Substitutions in a minibinder against a bacterial ACT domain-containing protein

The target was a bacterial ACT domain-containing protein, with the sequence: MTAPPIDRYWPIARDKPGLLVAMMRHLAGDAHISFEGDLSRCSFASSLSPSSEETPVLRRHTSYPVQDFVVLPMKPESVRPILNIVLPGNRYLEDIIHVQIEKEGKLQFGSYDNFHHECIVGFPPGVTPEILDRLQSSGVVRSWSVPHEGARRWHG

The starting design was a 68-residue minibinder: QSIKEILEILLEILRFFAKLLEILMDELFEEREDVEDKEMVEKMIERAHKMKRAVRRAYYLIKKIARR

Modelled complex:
Amino acid sequence: MTAPPIDRYWPIARDKPGLLVAMMRHLAGDAHISFEGDLSRCSFASSLSPSSEETPVLRRHTSYPVQDFVVLPMKPESVRPILNIVLPGNRYLEDIIHVQIEKEGKLQFGSYDNFHHECIVGFPPGVTPEILDRLQSSGVVRSWSVPHEGARRWHG
Amino acid sequence: QSIKEILEILLEILRFFAKLLEILMDELFEEREDVEDKEMVEKMIERAHKMKRAVRRAYYLIKKIARR
């Protein structure tokens, strides 16, 4: 057994809104989500405890020009209210460029540059082959891979 | 004739162009296995990705100016 430990996965989205919904539902609980981009059409109620400040895990990924940025606690009961704001009427807001989910102090999911196929990453224990295989079977994930030495990515 | 109206039109054009580049990249990626010159298609995707990032950068800079 000489294989290195697997520390991340590279999913490729087929249904970008569906992937966001699936990840938020799967990872909710002792978790936080960040959105980065033009959030001028997003009105997060104070009851969702929005914050514009980075956390140690949830960092900005676009510095010039600086984008809007929000971090929200992501409890099971807040998933639907957040989705109503970021996917209103089942529409993805193209101005949200980066999405990240932290759970229990560790990054578990990142999607950058509008879910670009070279910019999506998942981390164990939250993101596993089991959930990725289910999402592939349902048509939400096109495919997924494990990074190997020499692999290149724009992000993740 | 106001500057704000012109800037708003420009912002809409930039959003549309960024969306077109996104669609182009997704379509090229979906069809990449069916093309003879796979490496050329991958290069086209890379250039479109860089262009989309530049277009979005321009969008946000212009929007910041228009908001002042």
């Amino acid at each position: 057994m000489t294989a290195p430990p697997i520390d991340r996965y590279w999913p490729i989205a087929r249904d970008k809104p569906g992937l966001l919904v699936a990840m938020m539902r799967h990872l909710a609980g002792d978790a936080h989500i960040s959105f980065e981009g033009d959030l001028s059409r997003c009105s997060f109620a104070s009851s969702l405890s929005p914050s514009s400040e980075e956390t140690p895990v949830l960092r900005r990924h676009t510095s010039y020009p600086v984008q809007d940025f929000v971090v929200l606690p992501m409890k099971p009961e807040s998933v639907r209210p957040i989705l109503n704001i970021v996917l209103p009427g089942n529409r993805y807001l193209e101005d949200i460029i980066h999405v990240q989910i932290e759970k229990e102090g560790k990054l578990q999911f990142g999607s950058y540059d509008n879910f670009h196929h070279e910019c999506i990453v998942g981390f164990p224990p939250g993101v596993t082959p089991e959930i990725l295989d289910r999402l592939q079977s349902s048509g939400v994930v096109r495919s997924w891979s494990v990074p190997h030495e020499g692999a290149r990515r724009w992000h993740g | 004739q106001s500057i704000k109206e012109i800037l708003e039109i420009l912002l809409e054009i930039l959003r549309f162009f960024a969306k077109l580049l996104e669609i182009l990249m997704d379509e090229l990626f979906e069809e990449r296995e069916d093309v003879e010159d796979k490496e050329m298609v991958e290069k086209m995707i890379e250039r479109a990705h860089k262009m989309k990032r530049a277009v979005r950068r321009a969008y946000y800079l212009i929007k910041k100016i228009a908001r002042r």

Every structure and every effect on binding described here was inferred by computation, and none was measured.

The first candidate carried F29T/E30F/K52Y. In the starting binder, F29 lay against target I12, H117 and R142, E30 formed salt bridges with target R14 and R142, and K52 hydrogen-bonded to target N114 and the D113 backbone. My guess from the prediction is that these substitutions greatly weakened binding. T29 hydrogen-bonded to target H117, while F30 and Y52 merely rested on target R142 and D113, respectively. Lost packing and lost charge pairing probably both mattered. The starting design remained the parent, the best design so far, from which the next candidate was made.

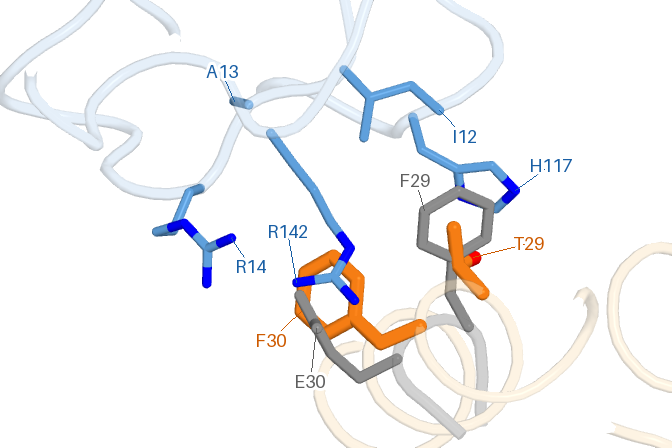
F29T/E30F near target I12, R14, H117 and R142, with old side chains gray, new ones orange and target residues blue. Throughout, dashed lines are the polar contacts of just the one model drawn; the text follows the consensus of the predictions, so the two can differ.

Next came E22Q/Y60L/K63Q. Binder E22 had touched target N114, Y60 had covered target D38, P65 and Q67, and K63 had paired with that same D38. The model suggested that affinity ended up far lower than before. It could not place the binder reliably, so the new contacts were unknown, though losing a ring and a charge beside target D38 was a plausible cause.

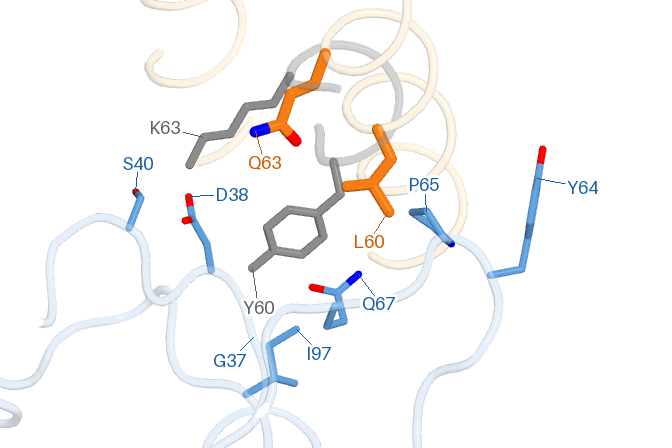
Y60L/K63Q laid onto the parent's pose, near target D38, P65 and Q67.

In K19R/R53Y/L61F, the outgoing K19 had formed a salt bridge with target E94, R53 had leaned on target W154, and L61 on target Y64 and P65. As a result of these substitutions, predicted affinity was lost. R19 moved to target Y92, Y53 hydrogen-bonded to target D113, and F61 found no lasting partner. The new contacts apparently did not repay the old ones.

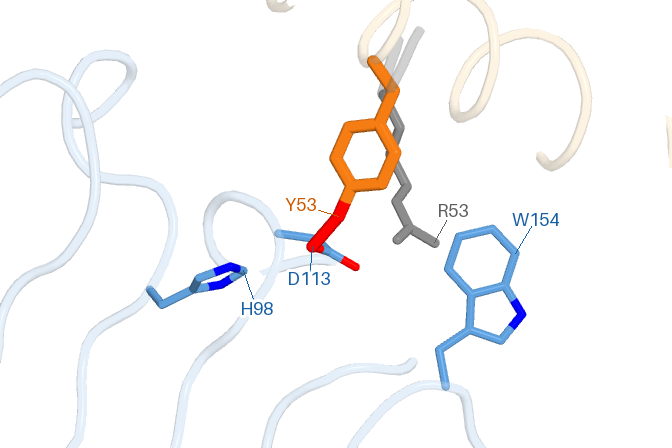
R53Y beside target H98, D113 and W154.

Y60F removed only the hydroxyl from the binder ring lying on target D38, P65 and Q67. This candidate went down as a predicted improvement and became the parent. F60 kept those contacts and added target G37, suggesting that the site suited a ring without a polar tip, which can be costly to bury. Elsewhere, binder E12, R15 and E22 gained salt bridges to target R41, D38 and K16, respectively.

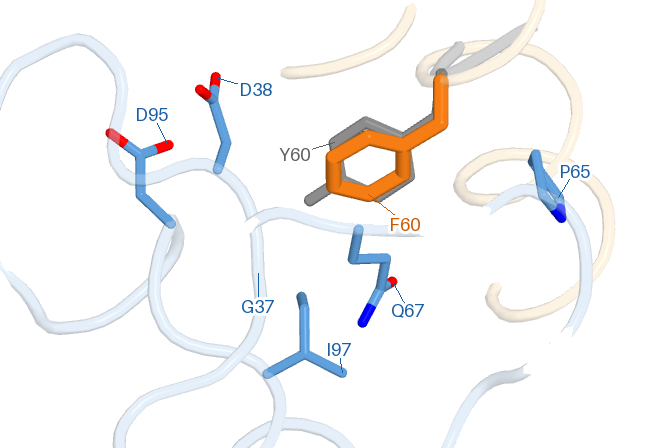
Y60F among target G37, D38, P65 and Q67.

R57F replaced a binder arginine that rested on target P65. My reading of the prediction is that it weakened binding sharply. F57 touched target Y64 as well as P65, while the distant salt bridge from binder E22 to target K16 disappeared. The local contacts did not explain so large a drop.

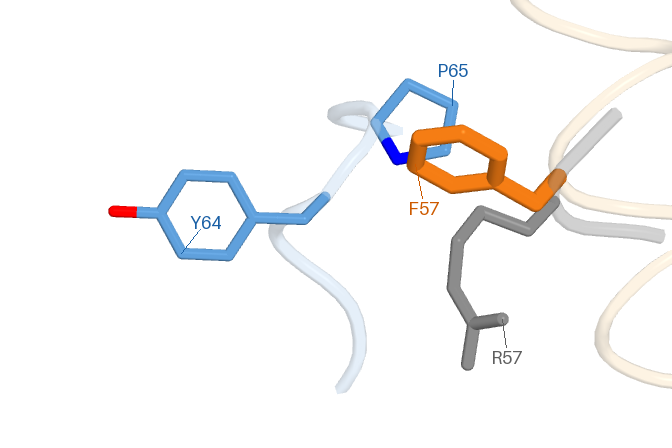
R57F beside target Y64 and P65.

K19I/E22S/L24M altered the binder's first helix, where K19 now lay against target Y92, E22 paired with target K16, and L24 had no consistent contact. The model suggested that affinity was higher than before, and all three substitutions were carried forward. I19 settled against target E94, S22 hydrogen-bonded to it, and binder K52 gained a salt bridge to it. Surrounding that glutamate with complementary partners may have been the benefit, although no single substitution could be credited.

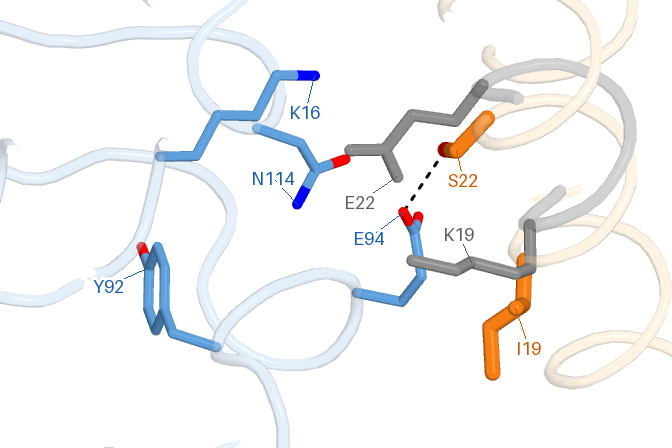
K19I/E22S near target K16, Y92, E94 and N114.

M25V/R53Y/F60L/R67W followed. Binder M25 and R53 had only grazed target H116 and D113, respectively, F60 had covered target G37, D38, P65 and Q67, and R67 had hydrogen-bonded to target S40. With these substitutions, much of the predicted affinity was lost. L60 no longer reached target G37 or Q67, W67 held on to nothing, and V25 and Y53 stayed marginal. Binder R56 also lost its links to target D113 and N114. Leucine again seemed a poor stand-in for a broad, flat ring, though it was not tested alone.

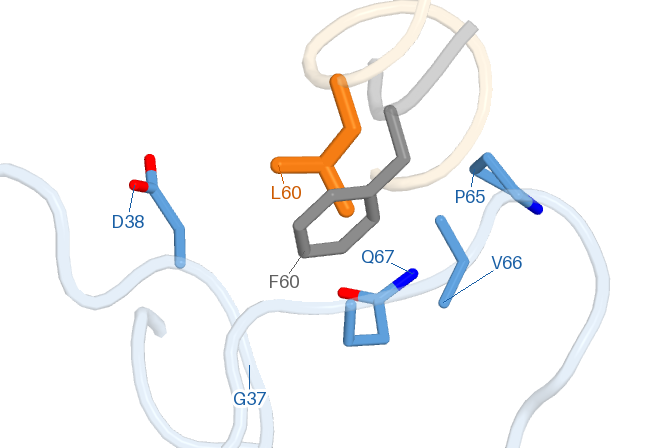
F60L among target G37, D38, P65 and Q67.

S22P/F29Y/L61D changed the serine bonded to target E94, the ring on target I12, H117 and R142, and the leucine on target P65. The computed verdict was a large regression from the parent. No trustworthy pose emerged. Proline tends to disrupt a helix, and aspartate is ill suited to nonpolar packing, so either could have been responsible, leaving the tyrosine's effect unknown.

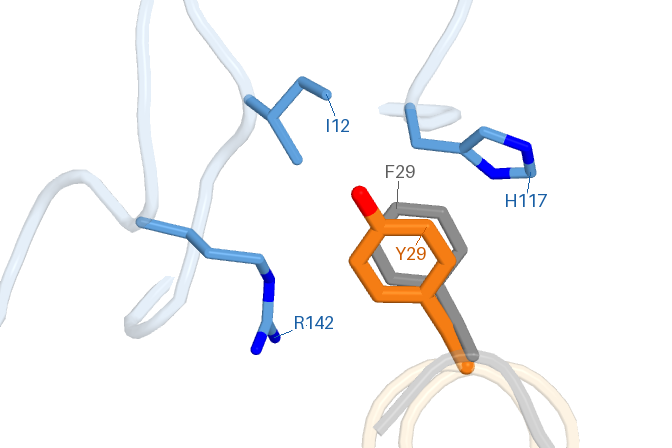
F29Y laid onto the parent's pose, near target I12, H117 and R142.

Before E30Y/Y59E/R67T, binder E30 paired with target R14 and R142, Y59 hydrogen-bonded to target D38, and R67 to target S40. My guess, following the model, is that the trio weakened binding severely. The binder's placement was again uncertain. Removing an acid from beside the target's arginines while adding one beside its D38 probably spoiled the charge match at both sites.

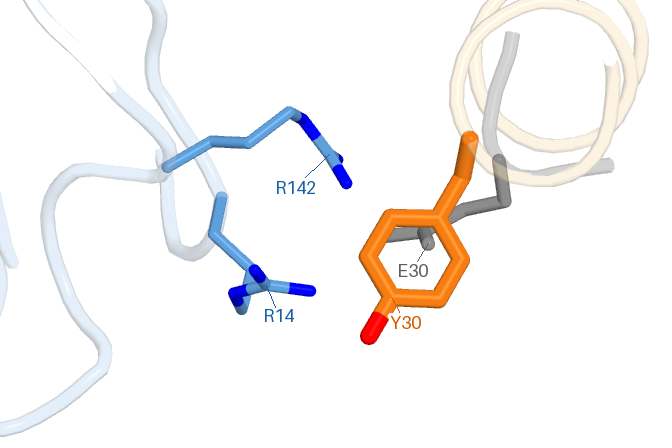
E30Y laid onto the parent's pose, near target R14 and R142.

In R15N/S22A/L61I, the old R15 had formed a salt bridge with target D95 while lying against the like-charged target R41. S22 had bonded to target E94, and L61 had touched target P65. The model suggested that affinity fell far below the parent's. N15 made no stable contact, A22 touched target E94 without a hydrogen bond, and I61 lay on target Y64 and P65. Any relief from repulsion between the arginines was apparently outweighed by the lost polar interactions.

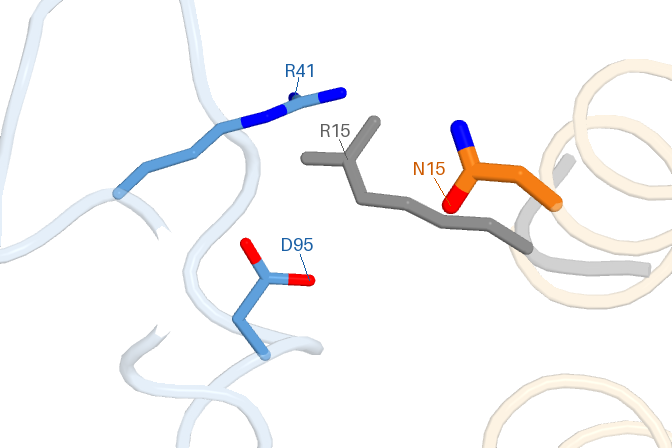
R15N beside target R41 and D95.

S22K/K52H/R67Q replaced binder S22 and K52, both partners of target E94, along with R67, the partner of target S40. K52 had also hydrogen-bonded to target N114. As a result, a great deal of predicted affinity was lost. With no dependable pose to inspect, one could only suppose that histidine, shorter and mostly neutral, failed to replace the lysine, or that the long K22 fitted badly.

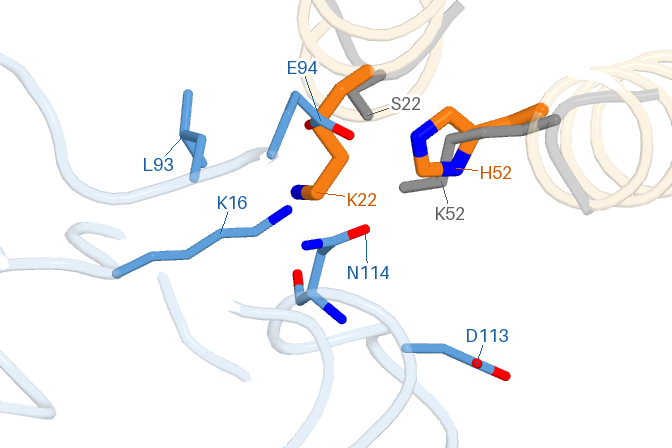
S22K/K52H laid onto the parent's pose, near target K16, E94, D113 and N114.

The next candidate was E12M/D26F/F29H/L61V. Binder E12 and D26 had formed salt bridges with target R41 and K16, respectively, F29 had lain on target I12, H117 and R142, and L61 on target P65. It registered as a predicted regression from the parent. M12 lost contact, F26 leaned on target R14, H29 no longer reached target I12, and V61 only brushed target Y64. The missing charge pairs were a likely part of the cost.

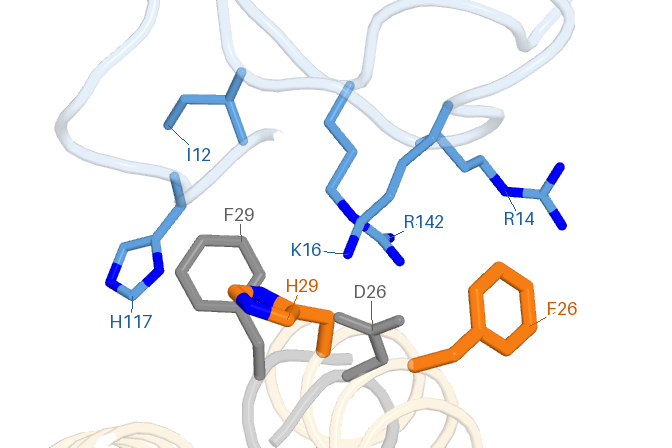
D26F/F29H near target I12, R14, K16, H117 and R142.

L61M exchanged the binder leucine on target P65 for a more flexible nonpolar residue. My guess from the calculation is that it left binding about unchanged, and the parent kept its leucine. M61 touched the same proline, so either side chain seemed able to supply this modest contact.

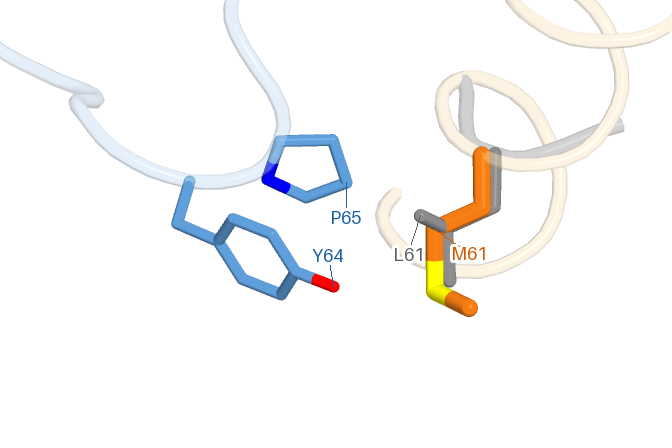
L61M beside target Y64 and P65.

F29S put a small polar residue in place of the ring on target I12, H117 and R142. The model suggested that this left affinity much lower than before. S29 scarcely reached target H117 and R142, and binder H49 lost its hydrogen bond to target H116. Because the substitution came alone, it was good evidence that position 29 needed enough bulk to pack against this patch.

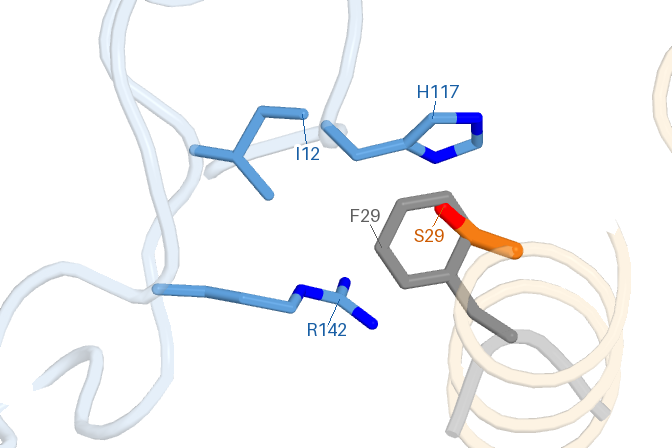
F29S near target I12, H117 and R142.

A18L/F29M/H49F/R53L changed the same ring together with binder H49, which hydrogen-bonded to target H116, and A18 and R53, which skimmed target E94 and D113, respectively. As a result of these substitutions, predicted affinity was gained, and the candidate became the parent. L18 rested against target E94, M29 kept target H117 and R142, F49 spread over target D113, H116 and W154, and L53 remained peripheral. Binder E33 also gained salt bridges to target R14 and R142. Broader nonpolar packing and the added charge pairing probably helped, but the contributions could not be separated.

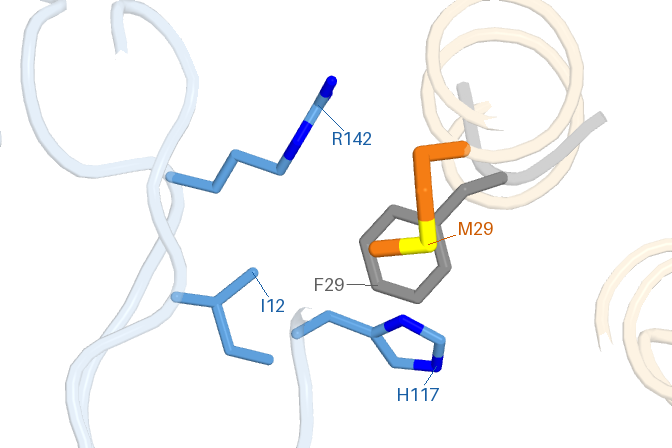
F29M near target I12, H117 and R142.

In S2T/E8K/M29E/E30D, binder S2 and E8 had no regular partners, M29 lay on target H117 and R142, and E30 paired with target R14 and R142. The computed result was a step down from the parent. T2 and K8 stayed out of contact, E29 hydrogen-bonded to target H117 but left R142, and D30 paired only with target R142. Aspartate may have been too short to span the arginines, and a hydrogen bond at position 29 again seemed no substitute for packing.

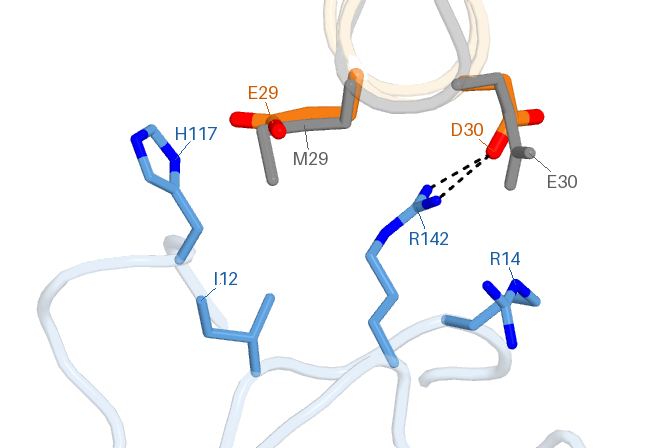
M29E/E30D near target I12, R14, H117 and R142.

L7Q/K50Q/R57F combined changes at binder L7 and K50, neither in steady contact, with replacement of the arginine on target P65. My reading of the model is that binding stayed about the same, and the parent was retained. The glutamines made no lasting contacts, and F57 lay on target Y64 and P65, just as when R57F alone had fared so badly. The contacts did not explain the difference, which may have arisen from the changed parent or the accompanying substitutions.

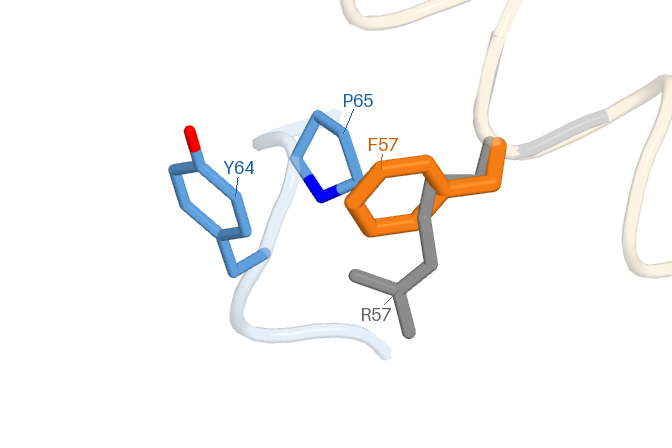
R57F with target Y64 and P65.

E12W/S22A/K52N/L61Y replaced binder E12, paired with target R41; S22, bonded to target E94; K52, linked to target E94 and N114; and L61, now on target Y64 and P65. The model suggested that affinity was left far lower than before. The binder shifted, with W12 and A22 out of contact, N52 just grazing target H116, and binder R15 trading target D95 for E94. Y61 kept the leucine's partners, so the loss of polar anchors seemed the likelier cause.

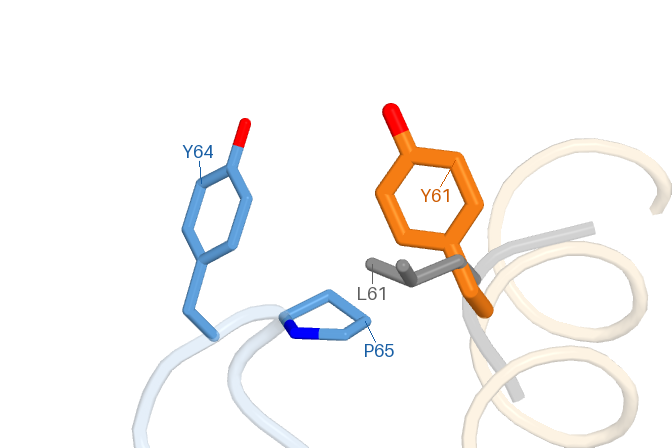
L61Y beside target Y64 and P65, with the parent laid onto the new pose.

The best design overall carried A18L/K19I/E22S/L24M/F29M/H49F/R53L/Y60F. Its interface was modelled with confidence, and it was predicted to bind far better than the starting design.

Its sequence was: QSIKEILEILLEILRFFLILLSIMMDELMEEREDVEDKEMVEKMIERAFKMKLAVRRAYFLIKKIARR

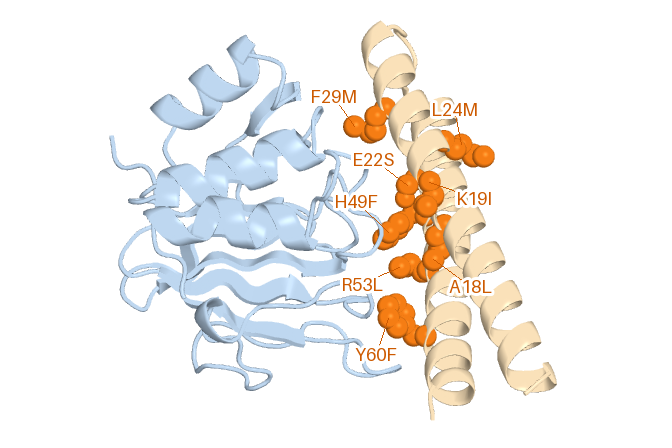
The whole final complex, with the target pale blue, the binder pale orange and side chains that differ from the start as orange spheres.

Against this target, the predictions favored nonpolar packing at a few sites, set among well-matched charges. The firmest evidence came from single substitutions: binder position 60 preferred phenylalanine to tyrosine over target G37, D38, P65 and Q67, and position 29 preferred phenylalanine to serine against target H117 and R142. Methionine also served at 29, in a group that brought phenylalanine to 49, against target H116 and W154. Position 61 accepted leucine or methionine beside target P65. Target E94 was best served by nonpolar residues at binder 18 and 19, serine at 22 and lysine at 52, although these were only ever varied in combination.

The favored designs also set binder acids E12, D26, E30 and E33 opposite the target's basic R41, K16, R14 and R142, and binder bases R15, R56 and K63 opposite the target's acidic D95, D113, D38 and D68, with binder Y59 hydrogen-bonding to target D38. The predictions disfavored candidates that stripped away such pairs without new contacts to compensate, put a small or polar residue at 29, reduced the ring at 60 to leucine, or introduced proline into the first helix or an acid at 59 or 61. Phenylalanine at 57 added contact but was at best neutral, so a larger contact area alone was no assurance of better predicted binding.